Design review of a nanobody against a PIN domain-containing protein

The starting design was a 117-residue nanobody (VHH) that sat against helices, strands and loops of a PIN domain-containing protein, with CDR3 supplying much of the contact.

Target sequence: MSELYFFDTYAFFEIINGNLNYKKYEEVNVITTVFNLAELNYGLKKEKDEKSANEITEKYRAFLVEVTLDDVKEAMSLKIKNKQMSIPDVIGYIIAKKYNAKFLTGDKEFKDKHNVEFVK

Starting design: QLQLVESGGGLVQAGGSMRLSCAASGSFFSLWMGWHRQAPGKQRELVAAIIGSSTTYDDSVKGRFTISRDNTKNTVYLQMNSLKVEDTAVYYCARLARDGNINKLYWGQGTQVTVSS

Backbone model:
């Protein structure tokens, strides 16, 4: 229970949808960014009503970590070398690296990167 | 406002030991606590971090450095053994702590560690 994880948007959806492979991550220390919660909220609004989407997203406010301009600059250096990766994912990966958190993702573009926990 | 004060730096011969301390003012929940270092002409890099009972270390210091904390003194320590010239850097303590509705990274001012051969 003592390790720190960065949840990407995929991880949030898998947990919300009850994927058993994600069960153990319901009780870990979690960080994320406002960009991941933006993607989550949008995805939930497409699948559910606006009120439910906002209420679900609000539960994760406590996980938010500030993203600074320096974080963004570092992330965009990674993005230019990995154009297939989304901006929220590269920012999240850099934030995870900053805190030596495991980057929890189902995106195989990250599977072989340092300190990634790839779970489908 | 959370303020972090490092102490314990200075000059030490290669092979020697040194203990850095980082005291925090105020009572804040800290999700993550760590030490970084910045050598001349290089970027600041993570050295060690603690969350709960777990610790993590950069490979270059593993087995030589130990991070620990004393919650009663709100202080984090970095014990550095078998020091090398390459460990010469300014060492910064840092904490990820809640400030309102968001976790923010707070830094100390840094303490110089110089390892002479």
């Amino acid at each position: 229970m003592s390790e720190l994880y960065f949840f990407d948007t995929y991880a949030f959806f898998e947990i919300i949808n009850g994927n058993l492979n994600y069960k153990k991550y319901e009780e870990v220390n979690v960080i994320t960014t406002v960009f991941n919660l933006a993607e989550l909220n949008y995805g939930l609004k497409k699948e559910k009503d606006e009120k439910s989407a906002n209420e679900i997203t609000e539960k994760y406010r406590a996980f938010l970590v500030e993203v600074t301009l320096d974080d963004v600059k570092e992330a965009m250096s990674l993005k230019i070398k990995n154009k297939q990766m989304s901006i929220p994912d590269v920012i999240g990966y850099i934030i995870a690296k900053k805190y030596n958190a495991k980057f929890l993702t189902g995106d195989k573009e990250f599977k072989d990167k340092h300190n990634v926990e790839f779970v489908k | 406002q959370l303020q972090l004060v490092e102490s314990g730096g200075g000059l030490v011969q290669a092979g020697g030991s040194m203990r850095l301390s980082c005291a925090a003012s105020g009572s804040f929940f800290s999700l993550w606590m760590g030490w970084h270092r910045q050598a001349p002409g290089k970027q600041r890099e993570l050295v060690a971090a603690i969350i709960g009972s777990s610790t993590t270390y950069d490979d270059s210091v593993k087995g030589r450095f130990t991070i620990s904390r004393d919650n009663t003194k709100n202080t984090v320590y970095l014990q550095m053994n078998s020091l090398k010239v390459e460990d010469t850097a300014v060492y910064y303590c840092a904490r990820l702590a809640r400030d309102g509705n968001i976790n923010k990274l707070y830094w100390g001012q840094g303490t110089q560690v110089t390892v002479s051969s």

All structures and binding outcomes here were computed, and none was measured in an experiment. Numbering runs sequentially along each chain and follows no antibody scheme.

The binder's I102, N103 and K104 lay along target residues L64 to E66, with N103 hydrogen bonding to the target backbone. Nearby, binder R98 and N101 met target A62 and R61. Binder W32, L96 and L105 gathered around target Y99. Binder L31 and I51 rested on target L4, while L46 and T56 met target N100.

The first design carried L96->R in CDR3 and was predicted to impair binding severely. The leucine had lain against target V65 and Y99, and with arginine the nanobody could not be placed reliably. A long, charged side chain probably suited this hydrophobic patch poorly.

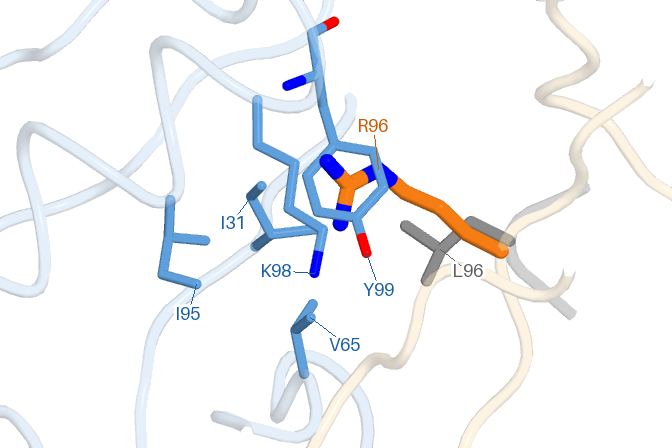
L96->R is overlaid on the earlier pose near target V65 and Y99, with the old side chain gray, the new one orange and target residues blue. In every panel, a dashed line is a polar contact in that particular model; the text counts only contacts that most of the models share.

L96->F, again made from the start, was also predicted to impair binding greatly. No dependable pose remained, although phenylalanine is hydrophobic. Its ring may have been too bulky for the space beside target V65 and Y99.

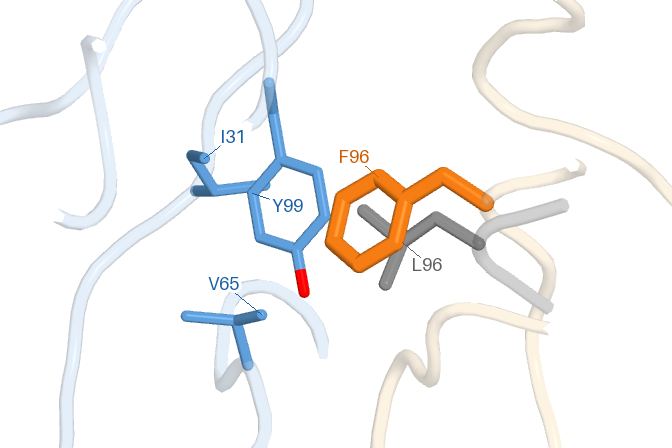
L96->F is shown with target I31, V65 and Y99.

In CDR2, S53->Q left predicted binding about the same. Serine had only grazed target S2, and the longer glutamine found no lasting partner. The starting design remained the running best.

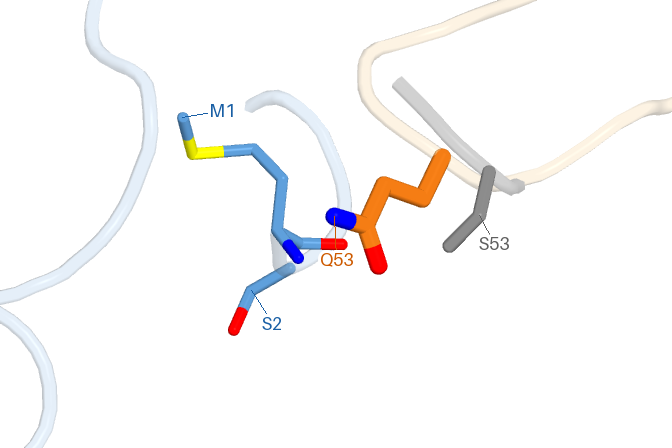
S53->Q is shown beside target M1 and S2.

With L96->I, predicted binding was badly impaired. Isoleucine matches leucine in size and hydrophobicity, yet the packing on target V65 and Y99 gave way to an uncertain pose. Because isoleucine branches closer to the backbone, this suggested that the site depended on leucine's particular shape.

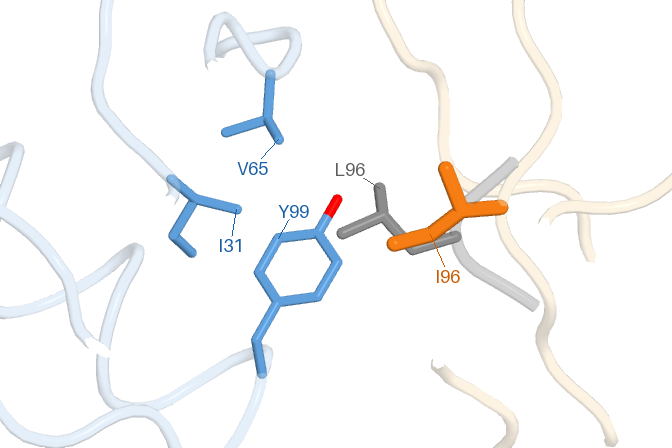
L96->I appears with target I31, V65 and Y99.

The CDR1 edit W32->G was predicted to impair binding sharply. Tryptophan had both pressed against target Y99 and hydrogen bonded to its backbone. Glycine has no side chain for either job, which likely explained why no reliable pose emerged.

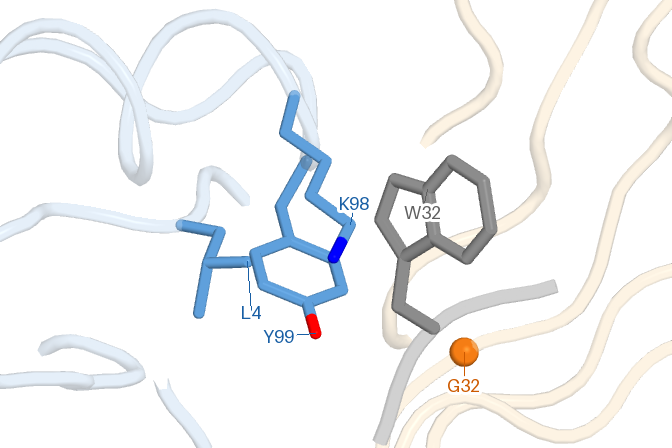
W32->G is shown with target L4, K98 and Y99.

The CDR2 edit S54->W was predicted to improve binding and gave a new running best. Serine had only brushed target S2 and E3, whereas tryptophan lay against E3. Its broad ring plausibly added enough contact to outweigh the loss of binder L31's packing on target L4.

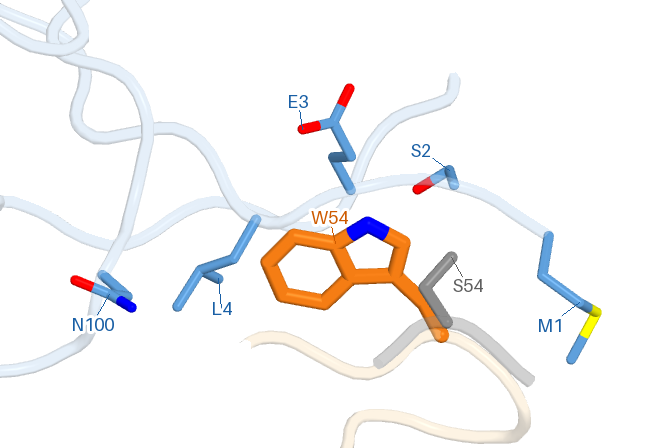
S54->W is shown near target S2, E3 and L4.

The next design combined L96->D with N103->I and was predicted to impair binding heavily, leaving no trustworthy pose. Aspartate put a charge where leucine had met target V65 and Y99. Isoleucine removed the amide of a residue that had bonded to the backbone of target A62 and L64. Either could have hurt, and their effects were not separated.

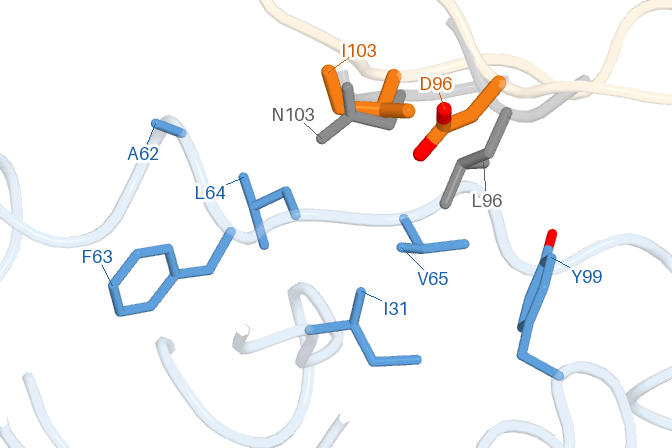
L96->D and N103->I are overlaid on the earlier pose near target A62, L64, V65 and Y99.

T56->S in CDR2 made little difference to predicted binding and was not kept in this design. Serine preserved the hydrogen bond to target N100 but lost threonine's packing there, while binder W54 gained contact with target S2. The methyl group appeared dispensable.

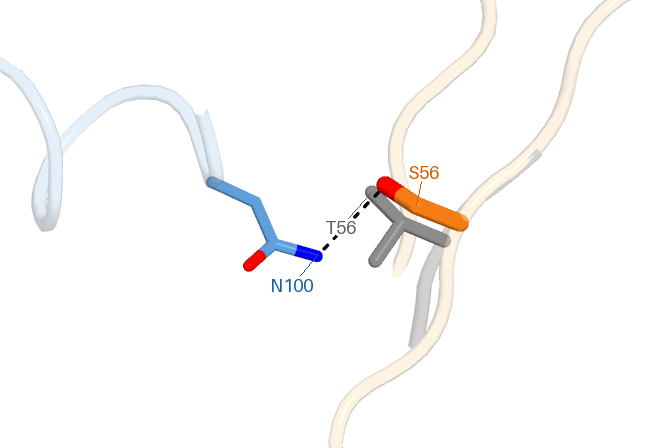
T56->S is shown beside target N100.

Pairing L96->G with N103->F was predicted to impair binding drastically, and the nanobody's placement became uncertain. Glycine removed the side chain that met target V65 and Y99, while phenylalanine replaced a hydrogen-bonding amide with a bulky ring. Since edits at binder position 96 had been damaging alone, this said little about N103 itself.

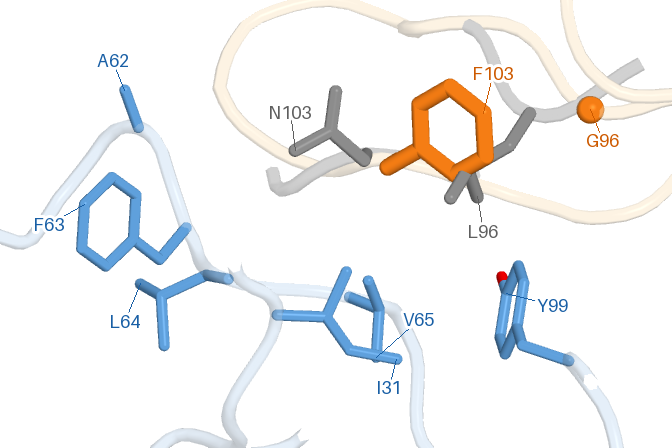
L96->G and N103->F appear with target A62, L64, V65 and Y99.

F29->D in CDR1 improved predicted binding and joined W54 in the running best. Neither phenylalanine nor aspartate touched the target consistently, so the contacts did not explain the gain.

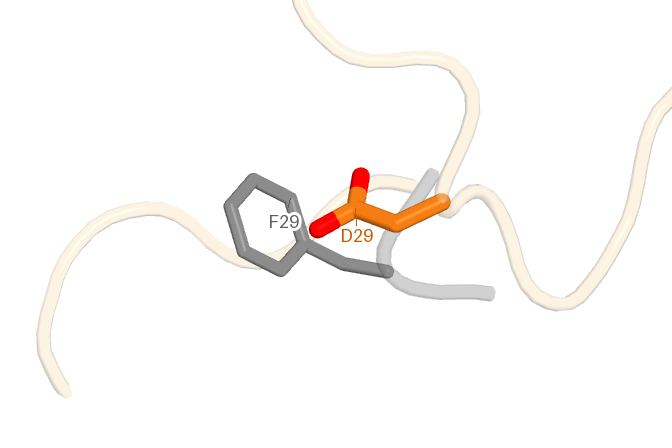
F29->D is shown with no target residue close enough to draw.

N101->L in CDR3 was predicted to impair binding. Both side chains rested against target R61. A polar amide may have been the better neighbor for arginine, since it can accept a hydrogen bond and leucine's side chain cannot.

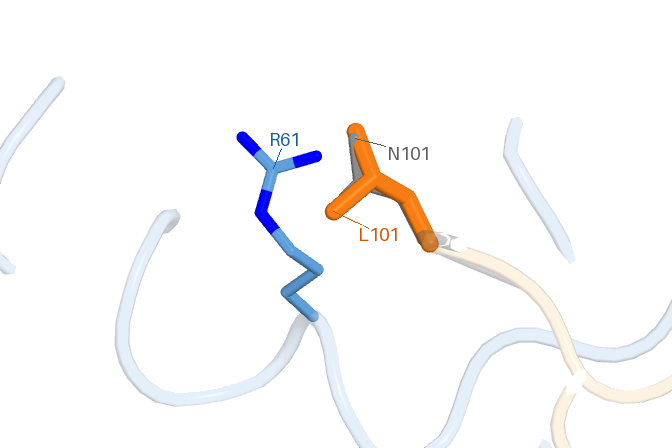
N101->L is shown beside target R61.

The design with I51->F in CDR2 had impaired predicted binding. Phenylalanine kept the contact with target L4 and reached target N29, and binder L105 picked up target K98. The added contacts did not account for the setback, though the ring may have fitted awkwardly.

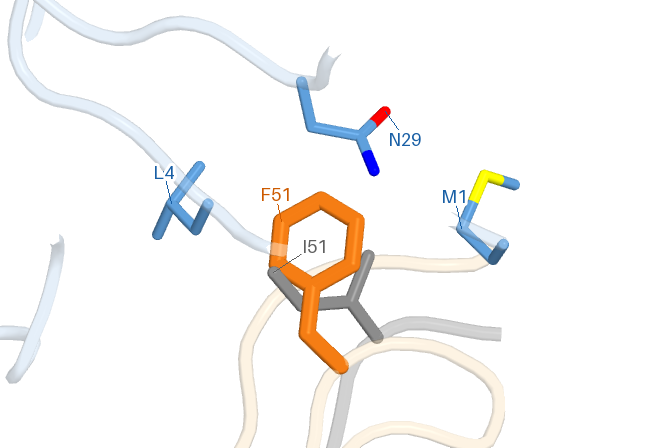
I51->F appears with target M1, L4 and N29.

Together, W54->H and N101->L were predicted to impair binding. The new residues still met target E3 and R61, respectively, but binder T56 stopped packing against target N100. N101->L had already been unfavorable alone, so the histidine's effect remained unclear.

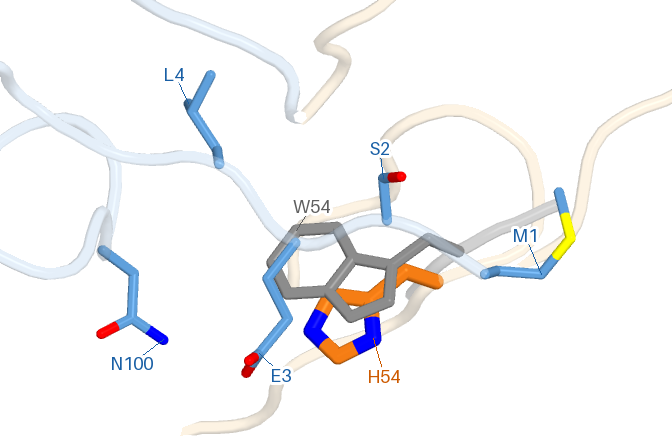
W54->H is shown near target S2, E3 and L4.

A97->V in CDR3 was predicted to improve binding and was carried forward. Neither residue held a contact with the target, but the binder's framework H36 gained a hydrogen bond to the backbone of target K98, and binder L105 settled against that same lysine. The larger valine may have acted indirectly by adjusting how the loop sat.

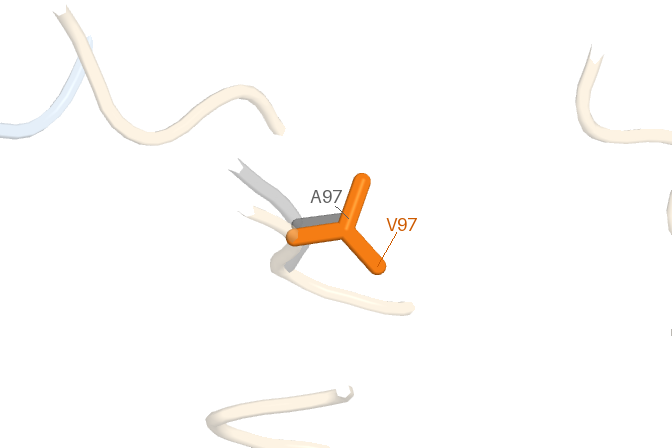
A97->V is shown with no target residue within drawing range.

Predicted binding was essentially unchanged by F28->S in CDR1, and the running best stood. Neither the ring nor the small hydroxyl side chain engaged the target steadily, consistent with a position outside the interface.

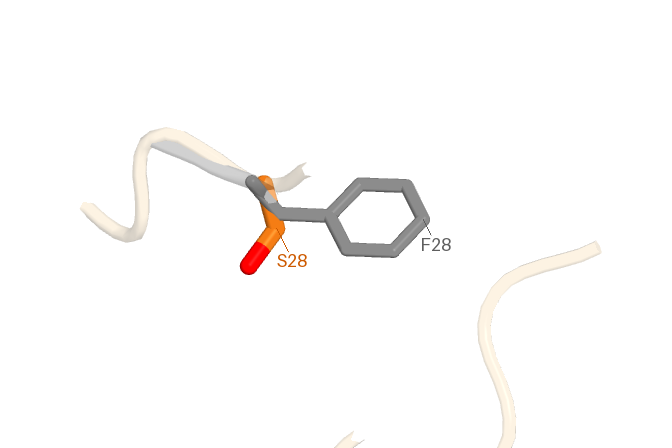
F28->S is shown with no target residue near enough to include.

I51->T was predicted to impair binding severely. In the running best, isoleucine lay against target L4 and N29. Threonine kept L4, met target N100 and bonded to the backbone of target Y99, and the pose shifted. Binder W32 traded its hydrogen bond to Y99 for one to N100, binder H36 lost its bond to target K98, and binder L46 left N100. New contacts from binder L31 to target L4 and N29 evidently did not compensate. The smaller, polar side chain may have drawn the interface into a poorer arrangement.

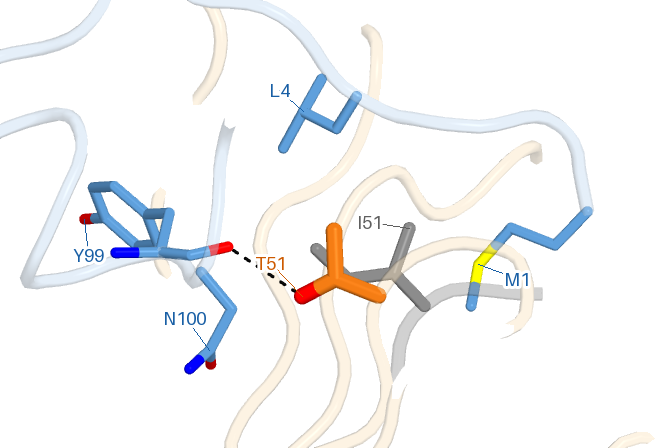
I51->T is shown near target L4, Y99 and N100, with the old binder overlaid on the new pose.

Combining T56->S with D99->G in CDR3 was predicted to improve binding, and both edits entered the running best. Serine again kept the hydrogen bond to target N100 without the packing, and binder position 99 had no stable contact before or after. T56->S had been neutral alone in an earlier background, which pointed tentatively to the glycine, but the contacts offered no mechanism.

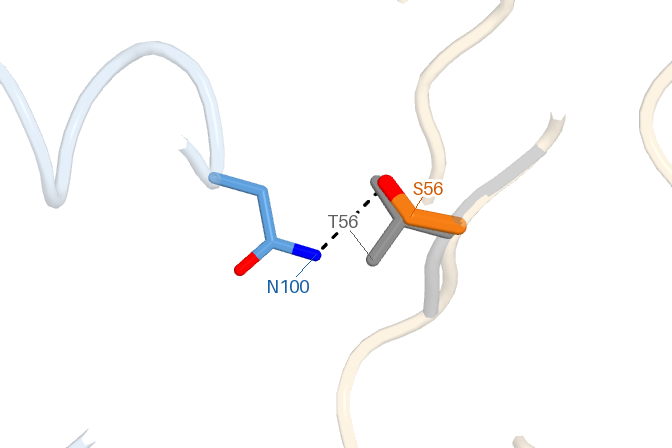
T56->S appears next to target N100.

L105->I in CDR3 had no appreciable effect on predicted binding and was not adopted. Both isomers lay against target K98 and Y99, suggesting that this position was less sensitive to branching than binder position 96.

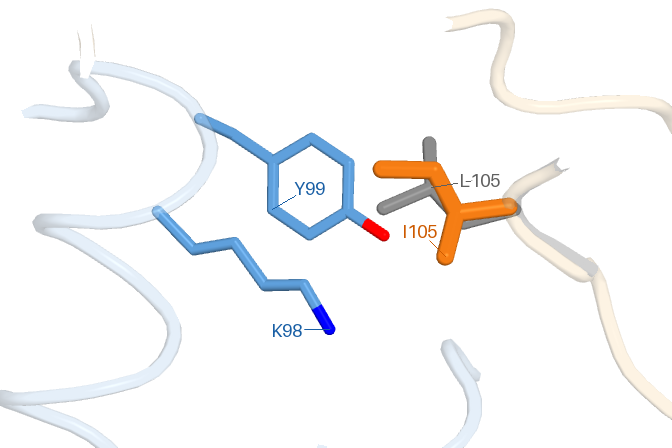
L105->I is shown with target K98 and Y99.

The best design overall carried F29->D, S54->W, T56->S, A97->V and D99->G. Together these were predicted to improve binding greatly over the start, and the interface was modelled with confidence.

Final design: QLQLVESGGGLVQAGGSMRLSCAASGSFDSLWMGWHRQAPGKQRELVAAIIGSWTSYDDSVKGRFTISRDNTKNTVYLQMNSLKVEDTAVYYCARLVRGGNINKLYWGQGTQVTVSS

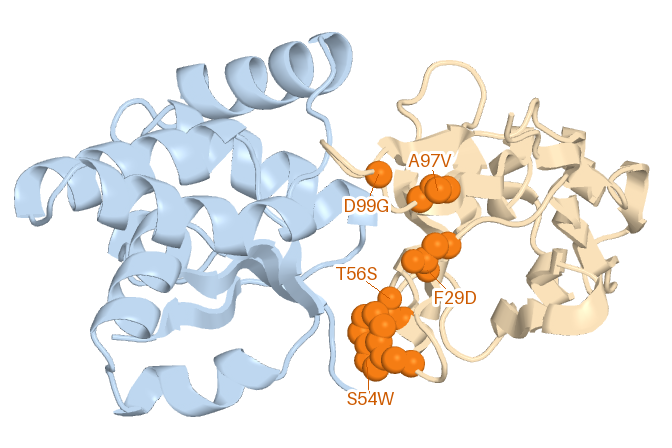
The whole final complex is shown with the target pale blue, the binder pale orange and the side chains that differ from the start as orange spheres.

The predictions favored a binder that fitted closely around target V65 and Y99. That meant leucine at binder position 96, tryptophan at 32 to pack and bond to the target backbone, and leucine or isoleucine at 105. Beside this core, binder I102 to K104 followed target L64 to E66, with N103 supplying hydrogen bonds, although it was never edited alone. Framework H36 and L46 added contacts with target K98 and N100.

Around those contacts, the predictions favored isoleucine at binder position 51 against target L4 and N29, tryptophan at 54 against target E3 and L4, and a small hydroxyl side chain at 56 for target N100. They also favored asparagine at 101, which hydrogen bonded to target R61 in the final design. Binder D29, V97 and possibly G99 helped without steady target contact. The changes to avoid were replacing L96, even with its isomer, stripping the side chain from W32, putting phenylalanine or threonine at 51, and setting leucine against target R61.